# Side-chain swaps in a minibinder against Mucor triacylglycerol lipase

The target is triacylglycerol lipase from Mucor, possibly a single domain of it.

Target sequence: MMPAFFESHNCPICLSPNETASHLLFDCPSKEKVWQGVIFDFLWPTTSITDIKEALLSLDFSDIWYSQVKGIHPYRILLITLSQIWVAHMRFVFDDTILVPEAILVHIHSTVRQTVDEDQIHSLL

Starting binder sequence: MKNFSLDSIEVAIMIAKKMRRQGNPKAAEVEAEVEALYDEVDNSDESDEYYLSLAGVAPILLVRL

Modelled complex:
Amino acid sequence: MMPAFFESHNCPICLSPNETASHLLFDCPSKEKVWQGVIFDFLWPTTSITDIKEALLSLDFSDIWYSQVKGIHPYRILLITLSQIWVAHMRFVFDDTILVPEAILVHIHSTVRQTVDEDQIHSLL
Amino acid sequence: MKNFSLDSIEVAIMIAKKMRRQGNPKAAEVEAEVEALYDEVDNSDESDEYYLSLAGVAPILLVRL
């Protein structure tokens, strides 16, 4: 059973008209907060959300630089973020779980650390 | 958790179909990939963690549009 908001095709979170994949993943204010947090926590300070969108669209990550954590390529951080945003959006849509950008960031940090730990173990084997 | 993942992937299929109708040249390929993801989840008997991780693959496919 779908909420009435699906009939309007508006964003169910910010009510912006004509929901698109780009709005769902990047432009919604809650999602912008997540991406800004990822930039602040992991990426080169001058990185913009536009840079991230262009890299993901083209699959060319040569202009995305990480500033602090070694052992993980920046594109992995971007893909983790994308997946966490998607899942959080769908939990709001289907489970009525309020989308909280700070909680999403905690999950992103946890996943990045786990990925780095797993990759380091695998590379030594 | 299986049903949540199937519902989430179905939303991704609807988005890909919309992009196909709008003339995006990659949409047919992405639609097929998202439909294959749906079938993989639907035909599996796995853990909740597995289903959640597969739901997270959908946006990686969609971002190519």
């Amino acid at each position: 059973m779908m909420p009435a908001f699906f009939e309007s095709h508006n964003c169910p979170i910010c009510l912006s008209p004509n929901e698109t994949a780009s709005h769902l993943l990047f432009d919604c204010p809650s999602k912008e907060k997540v991406w800004q947090g990822v930039i602040f926590d992991f990426l080169w300070p001058t990185t913009s959300i536009t840079d991230i969108k262009e890299a993901l669209l083209s699959l060319d990550f040569s202009d995305i630089w990480y500033s602090q954590v070694k052992g993980i390529h920046p594109y992995r951080i971007l893909l983790i973020t994308l997946s966490q945003i998607w899942v959080a959006h769908m939990r709001f849509v289907f489970d009525d779980t309020i989308l909280v950008p700070e909680a999403i960031l905690v999950h992103i940090h946890s996943t990045v650390r786990q990925t780095v730990d797993e990759d380091q173990i695998h590379s030594l084997l | 958790m299986k049903n949540f993942s199937l519902d989430s992937i179905e939303v991704a299929i609807m988005i890909a179909k919309k992009m196909r109708r709008q003339g995006n040249p990659k949409a047919a390929e992405v639609e097929a990939e998202v439909e294959a993801l749906y079938d993989e989840v639907d035909n599996s008997d796995e853990s909740d963690e597995y289903y959640l991780s597969l739901a997270g693959v959908a946006p990686i496919l969609l971002v190519r549009l």

Nothing here is measured: the structures are modelled, and each effect on binding is a computational judgment of the predicted interface.

## Helix 3 and the loop-facing part of helix 1

What does V63M do near the end of the binder's helix 3? It is predicted to weaken binding. Valine rests against target F26, L56 and L82, whereas the methionine variant cannot be placed reliably. This hydrophobic patch may prefer a compact, branched side chain to a long, flexible one. The starting design remains the parent, the best design so far, on which the next trial is built.

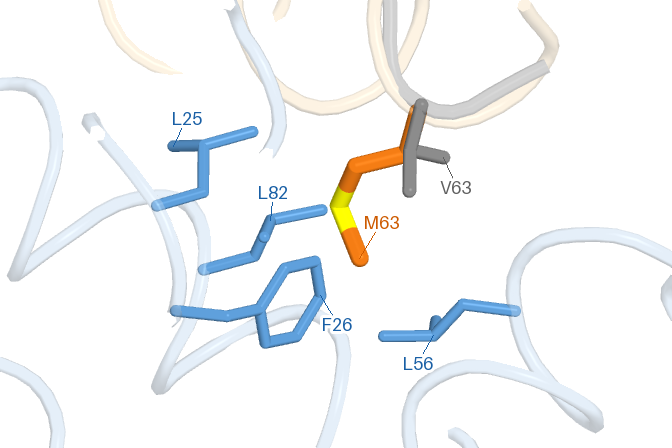
V63M is laid onto the parent's pose, with the old side chain gray, the new one orange, and target L25, F26, L56 and L82 blue. Each close-up shows one of several predicted models, with close polar atoms joined by dashes; the text follows the consensus of the predictions, so the two can differ.

How does I15F+K18R fare in helix 1? The pair is computed to be favorable. Binder I15 touches target W86, while the larger phenylalanine reaches target T20, A21 and L24. Arginine keeps lysine's hydrogen bonds to target N18 and the E19 backbone, and also lies against target H9. Broader coverage of this region may outweigh the contacts lost by binder F4 and V63, though neither swap can be credited alone. Both pass into the parent.

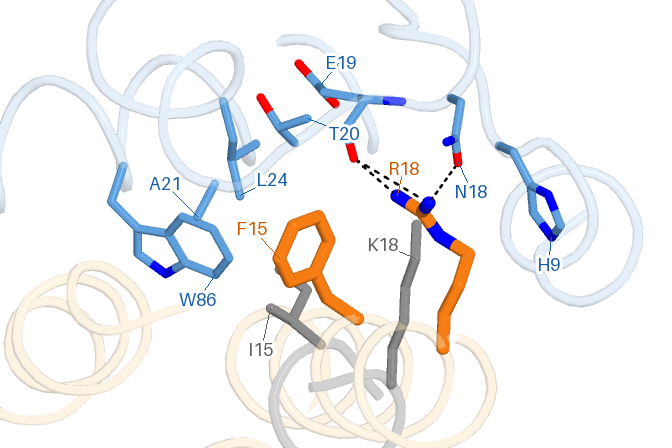
I15F+K18R is shown with target H9, N18, E19, T20, A21, L24 and W86.

What follows from adding a hydroxyl to helix 3 with A55S? The swap is predicted to be very harmful. The backbone of binder A55 hydrogen-bonds to target W86, and with serine no dependable arrangement emerges. Perhaps the hydroxyl is buried without a partner in this design. Alanine stays.

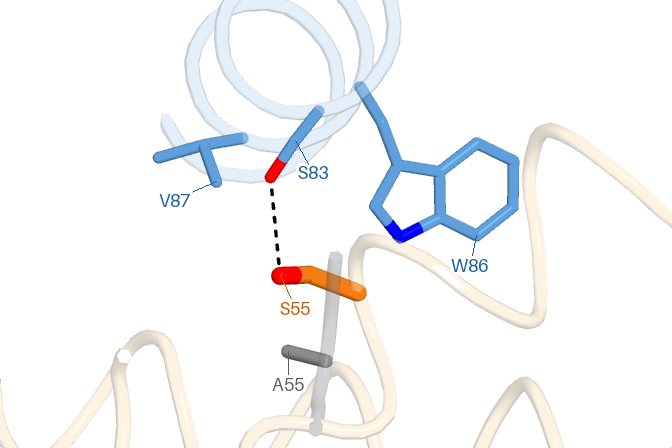
A55S appears beside target S83, W86 and V87.

## The middle of helix 1

What if S8Q lengthens a polar side chain? This is predicted to destabilize the complex severely. The binder's serine sits against target M90, and the glutamine variant has no trustworthy placement. A likely reading is that there is room here for only a small residue.

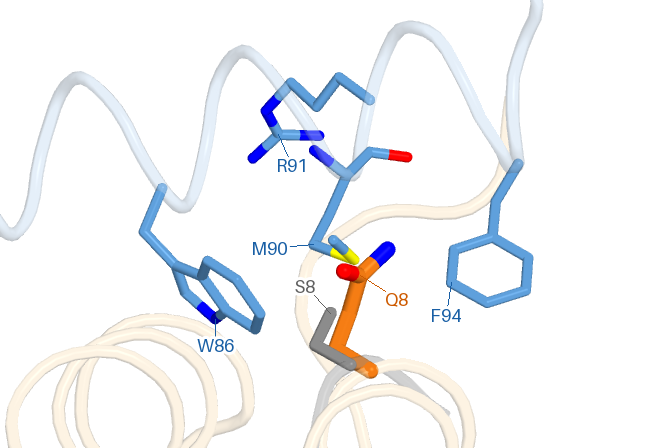
S8Q is overlaid on the parent's pose near target W86, M90, R91 and F94.

How does the same helix respond to E10P? The result is computed to be strongly unfavorable. Binder E10 has no consistent contact with the target, yet the proline variant cannot be docked with confidence. Proline lacks the backbone NH needed for helical hydrogen bonding, so it probably distorts the helix that presents the neighboring interface residues.

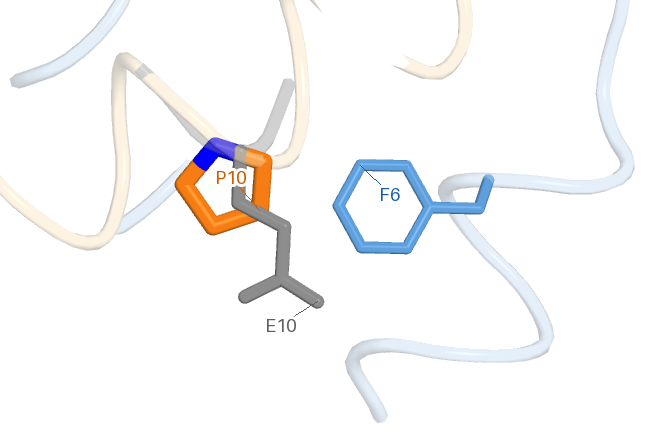
E10P is laid onto the parent's pose beside target F6.

What happens one position along, with V11Y? Binding is predicted to strengthen. Valine contacts target M90 and F94, and tyrosine keeps both while adding W86. Its broad ring plausibly suits this surface of aromatic and methionine side chains.

The binder also shifts. Its F4 moves from target M90 and R91 to S83, and its D7 leaves target F94. Meanwhile, binder M14 meets target F94, and the backbone of binder S8 hydrogen-bonds to target W86. The tyrosine variant becomes the parent.

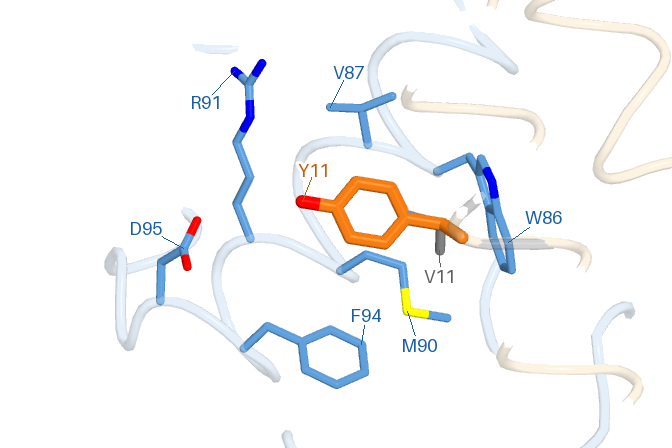
V11Y is shown with the old binder laid onto the new pose, among target W86, V87, M90, R91, F94 and D95.

What comes of trading a ring for a charge with F15K? The trade is predicted to be highly deleterious. In the parent's current pose, binder F15 lies against target A21 and W86. Lysine forms a salt bridge with target E19 and touches L24, but the binder moves and its Y11 loses target W86. A salt bridge that competes with water may be poor compensation for aromatic packing, and phenylalanine stays.

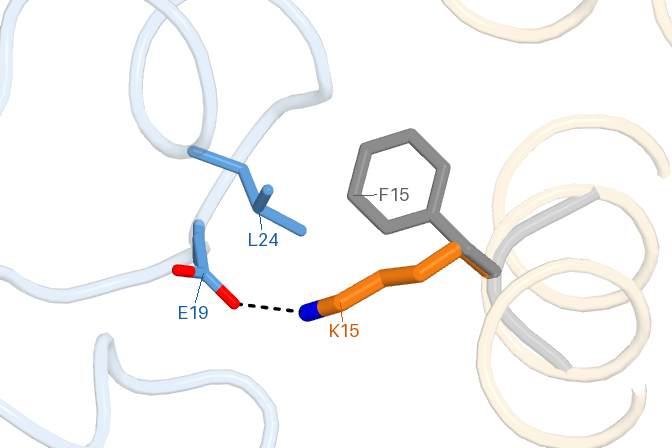
F15K is drawn with target E19 and L24, the old binder superposed on the new pose.

Where does V11's return lead when paired with a loop swap, as Y11V+S47D? Predicted binding is much weaker. The binder gives up the ring that covers target W86, M90 and F94, and its position becomes uncertain. Binder S47 has no regular target contact. The V11Y trial makes the missing ring the natural suspect, but the aspartate could contribute too.

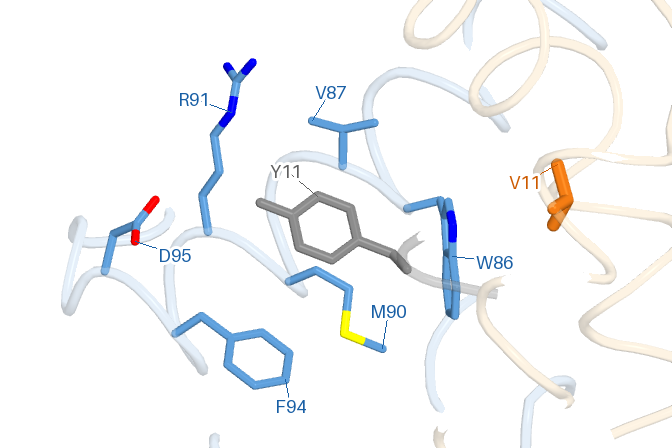
Y11V is overlaid on the parent's pose with target W86, V87, M90, R91, F94 and D95.

And what of Y11I alone? It is computed to be unfavorable. Isoleucine keeps target M90 and F94 and, as the pose shifts, exchanges W86 for target M2 and F6. Binder M14 also loses target F94. Like valine, isoleucine is hydrophobic but branches close to the backbone, which suggests that a flat ring offers something that greasiness alone does not. The parent keeps tyrosine.

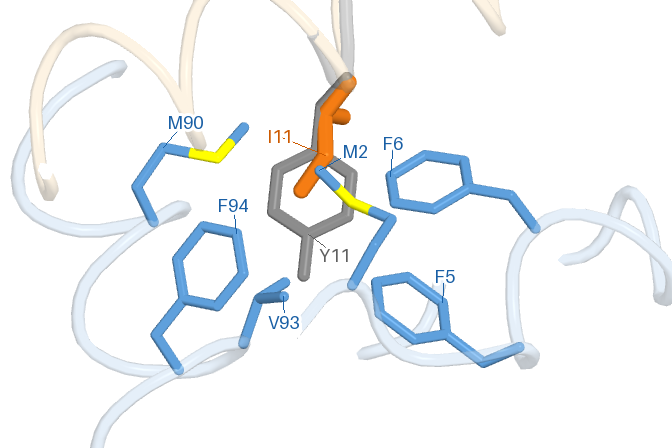
Y11I is shown among target M2, F5, F6, M90, V93 and F94, with the old binder laid onto the new pose.

## Aliphatic side chains across the interface

What do helices 1 and 3 make of M14L+L62V? The combination is predicted to destabilize the complex greatly. In the parent, binder M14 touches target M2, F6 and F94, and binder L62 leans on target W86. The variant has no convincing bound arrangement. Both replacements have less reach and may fall short of their partners, but their effects cannot be separated. Neither is kept.

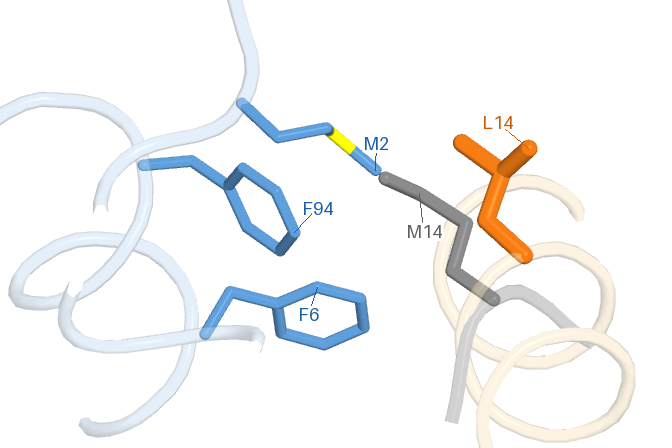
M14L is laid onto the parent's pose beside target M2, F6 and F94.

How about exchanging isomers in helix 3, with L52I+I60L? This pair is predicted to be beneficial. Binder position 52 keeps target T111 and adds I80, while position 60 touches target L56 and L82 both before and after. Binder D48 also gains a hydrogen bond to target Q114. Altered branching may seat the helix more snugly, though either swap could be responsible. Both are carried forward.

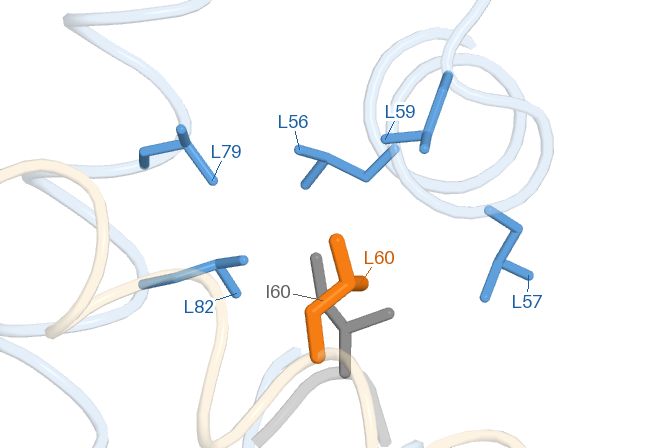
I60L is shown with target L56, L57, L59, L79 and L82.

What does a ring do there, with L60F? It is computed to be very unfavorable. Binder L60 fits against target L56 and L82, but the phenylalanine variant cannot be positioned with any certainty. Since both isoleucine and leucine are accommodated, the ring is probably too bulky or rigid for this leucine-rich patch.

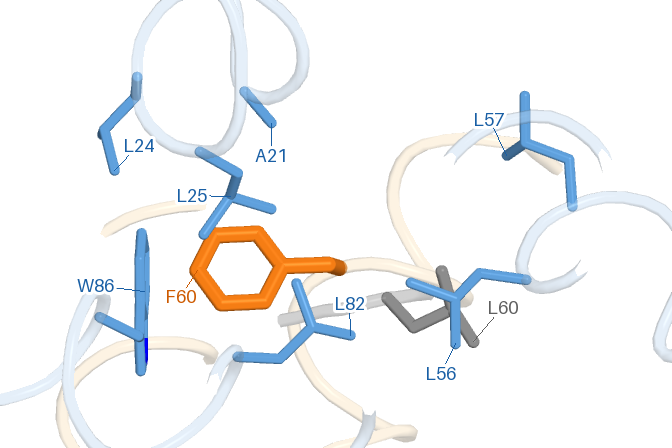
L60F is overlaid on the parent's pose among target A21, L24, L25, L56, L57, L82 and W86.

## The aromatic positions of helix 1

What is the effect of F4L near the start of helix 1? It is predicted to weaken binding sharply. Binder F4 rests on target S83 and V87, whereas leucine only grazes target R91. The salt bridge from binder D7 to that arginine disappears, as does the contact between binder F15 and target W86. Contacts gained elsewhere, including binder Y11 with target H89, apparently do not compensate. The ring may anchor this end of the helix, and it stays.

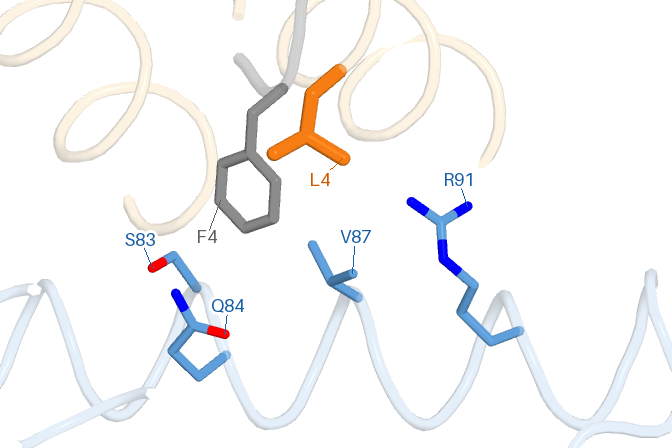
F4L appears with target S83, Q84, V87 and R91.

What happens when Y11F+R18M removes polar groups? The pair is predicted to be roughly neutral. Phenylalanine retains tyrosine's contacts with target W86, M90 and F94 and adds F5, F6 and V93 in a shifted pose. In this parent, binder R18 touches target F6 and hydrogen-bonds to the backbone of target F6 and S8, whereas methionine simply lies against target H9. Extra packing might offset the lost hydrogen bonds, or both swaps might matter little. The parent is unchanged.

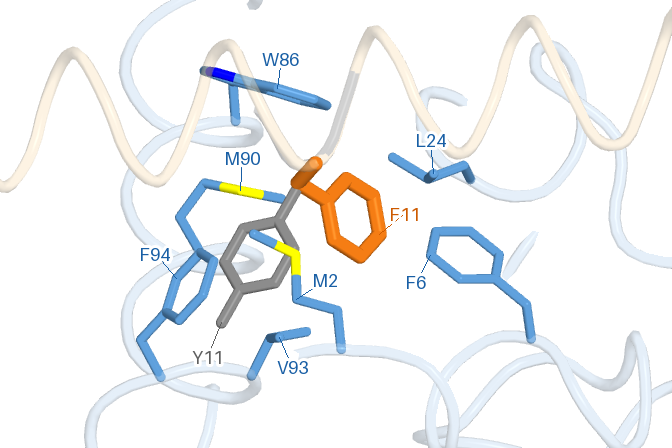
Y11F is shown with the old binder laid onto the new pose, near target M2, F6, L24, W86, M90, V93 and F94.

## Small side chains and the target's loop

How does A55S behave in the present parent? Here it is predicted to stabilize the complex. Alanine now only brushes target S83, and serine forms a hydrogen bond with it. The pose shifts as well: binder F4 returns to target M90 and R91, and binder D7 trades its salt bridge with target R91 for contact with F94.

The same swap is predicted to be very harmful before V11Y and L52I+I60L are in place. Those changes may let the hydroxyl reach a partner, although the contacts do not reveal which is responsible. A swap's value can depend on the design around it, and serine now joins the parent.

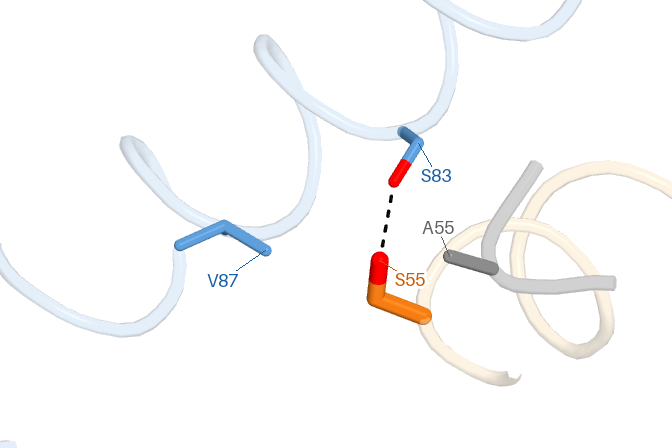
A55S is drawn beside target S83 and V87.

What does F15N+R18Y bring to helix 1? It is predicted to be strongly deleterious. Binder F15 covers target T20, A21 and L24, while binder R18 touches target H9 and hydrogen-bonds to N18 and the E19 backbone. No reliable pose is found for the variant. Asparagine, like lysine before it, may be too polar for position 15, and tyrosine may not reproduce arginine's hydrogen bonds. The trial cannot divide the blame, and neither swap is kept.

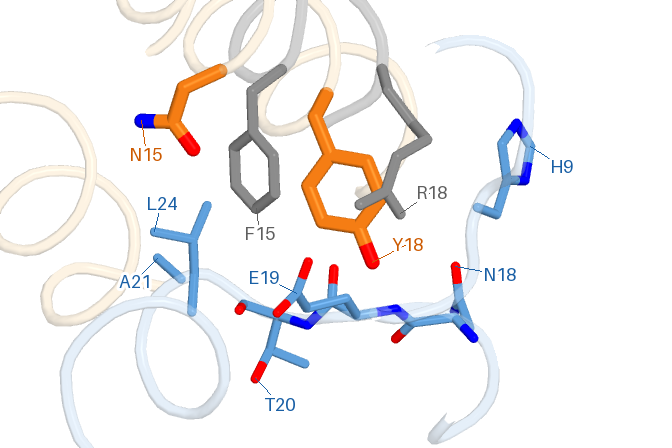
F15N+R18Y is laid onto the parent's pose with target H9, N18, E19, T20, A21 and L24.

What if S8L makes a small helix 1 residue hydrophobic? The computed effect is highly unfavorable. The binder's serine again sits against target M90, and the leucine variant has no well-defined placement. Polar glutamine and nonpolar leucine both fare badly here, which points to size rather than polarity as the likely constraint. Serine stays.

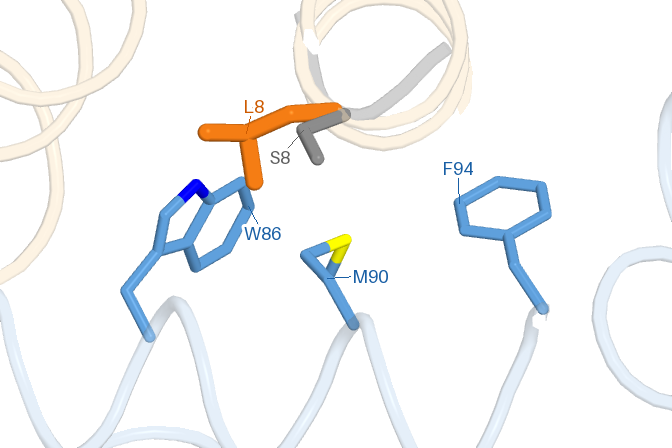
S8L is overlaid on the parent's pose near target W86, M90 and F94.

## The interface as a whole

The best design in the series carries V11Y+I15F+K18R+L52I+A55S+I60L. Its interface is modelled with confidence, and it is predicted to bind far better than the starting design.

Final binder sequence: MKNFSLDSIEYAIMFAKRMRRQGNPKAAEVEAEVEALYDEVDNSDESDEYYISLSGVAPLLLVRL

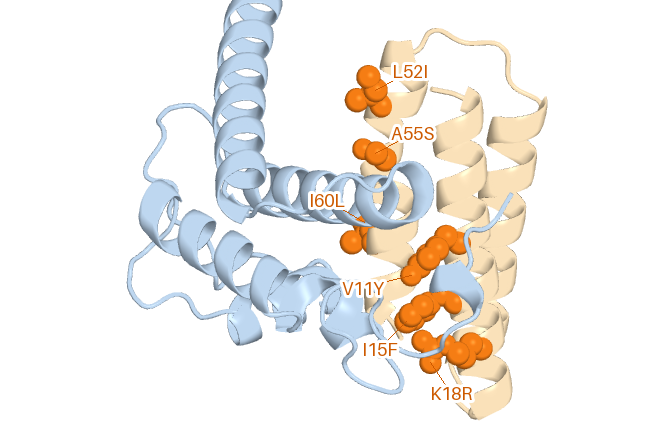
The whole final complex is shown with the target pale blue, the binder pale orange, and the side chains that differ from the start as orange spheres.

On the binder's helix 1, the predictions favor aromatic side chains at positions 4, 11 and 15. Binder F4 meets target V87, M90 and R91, and binder F15 covers target T20, A21 and L24. Between them, Y11 spreads over target F6, H89, M90, V93 and F94 and hydrogen-bonds to H89. Binder position 8 is best kept small. Arginine at binder position 18 supplies hydrogen bonds to the target's N18 and E19 loop, though its contribution is never isolated.

On helix 3, the predictions favor branched aliphatic residues, with binder L60 against target L59, L79 and L82, and binder V63 against target F26, L56, L57 and L82. Binder A58, P59 and L62 join A12 around target W86. Serine at binder position 55 is favored only in the background where it pairs with target S83.

The predictions argue against giving the binder bulk at position 8, proline at 10, a ring at 60 or methionine at 63. They also argue against surrendering the rings at 4, 11 and 15, even when, as at 15, a salt bridge is offered in return.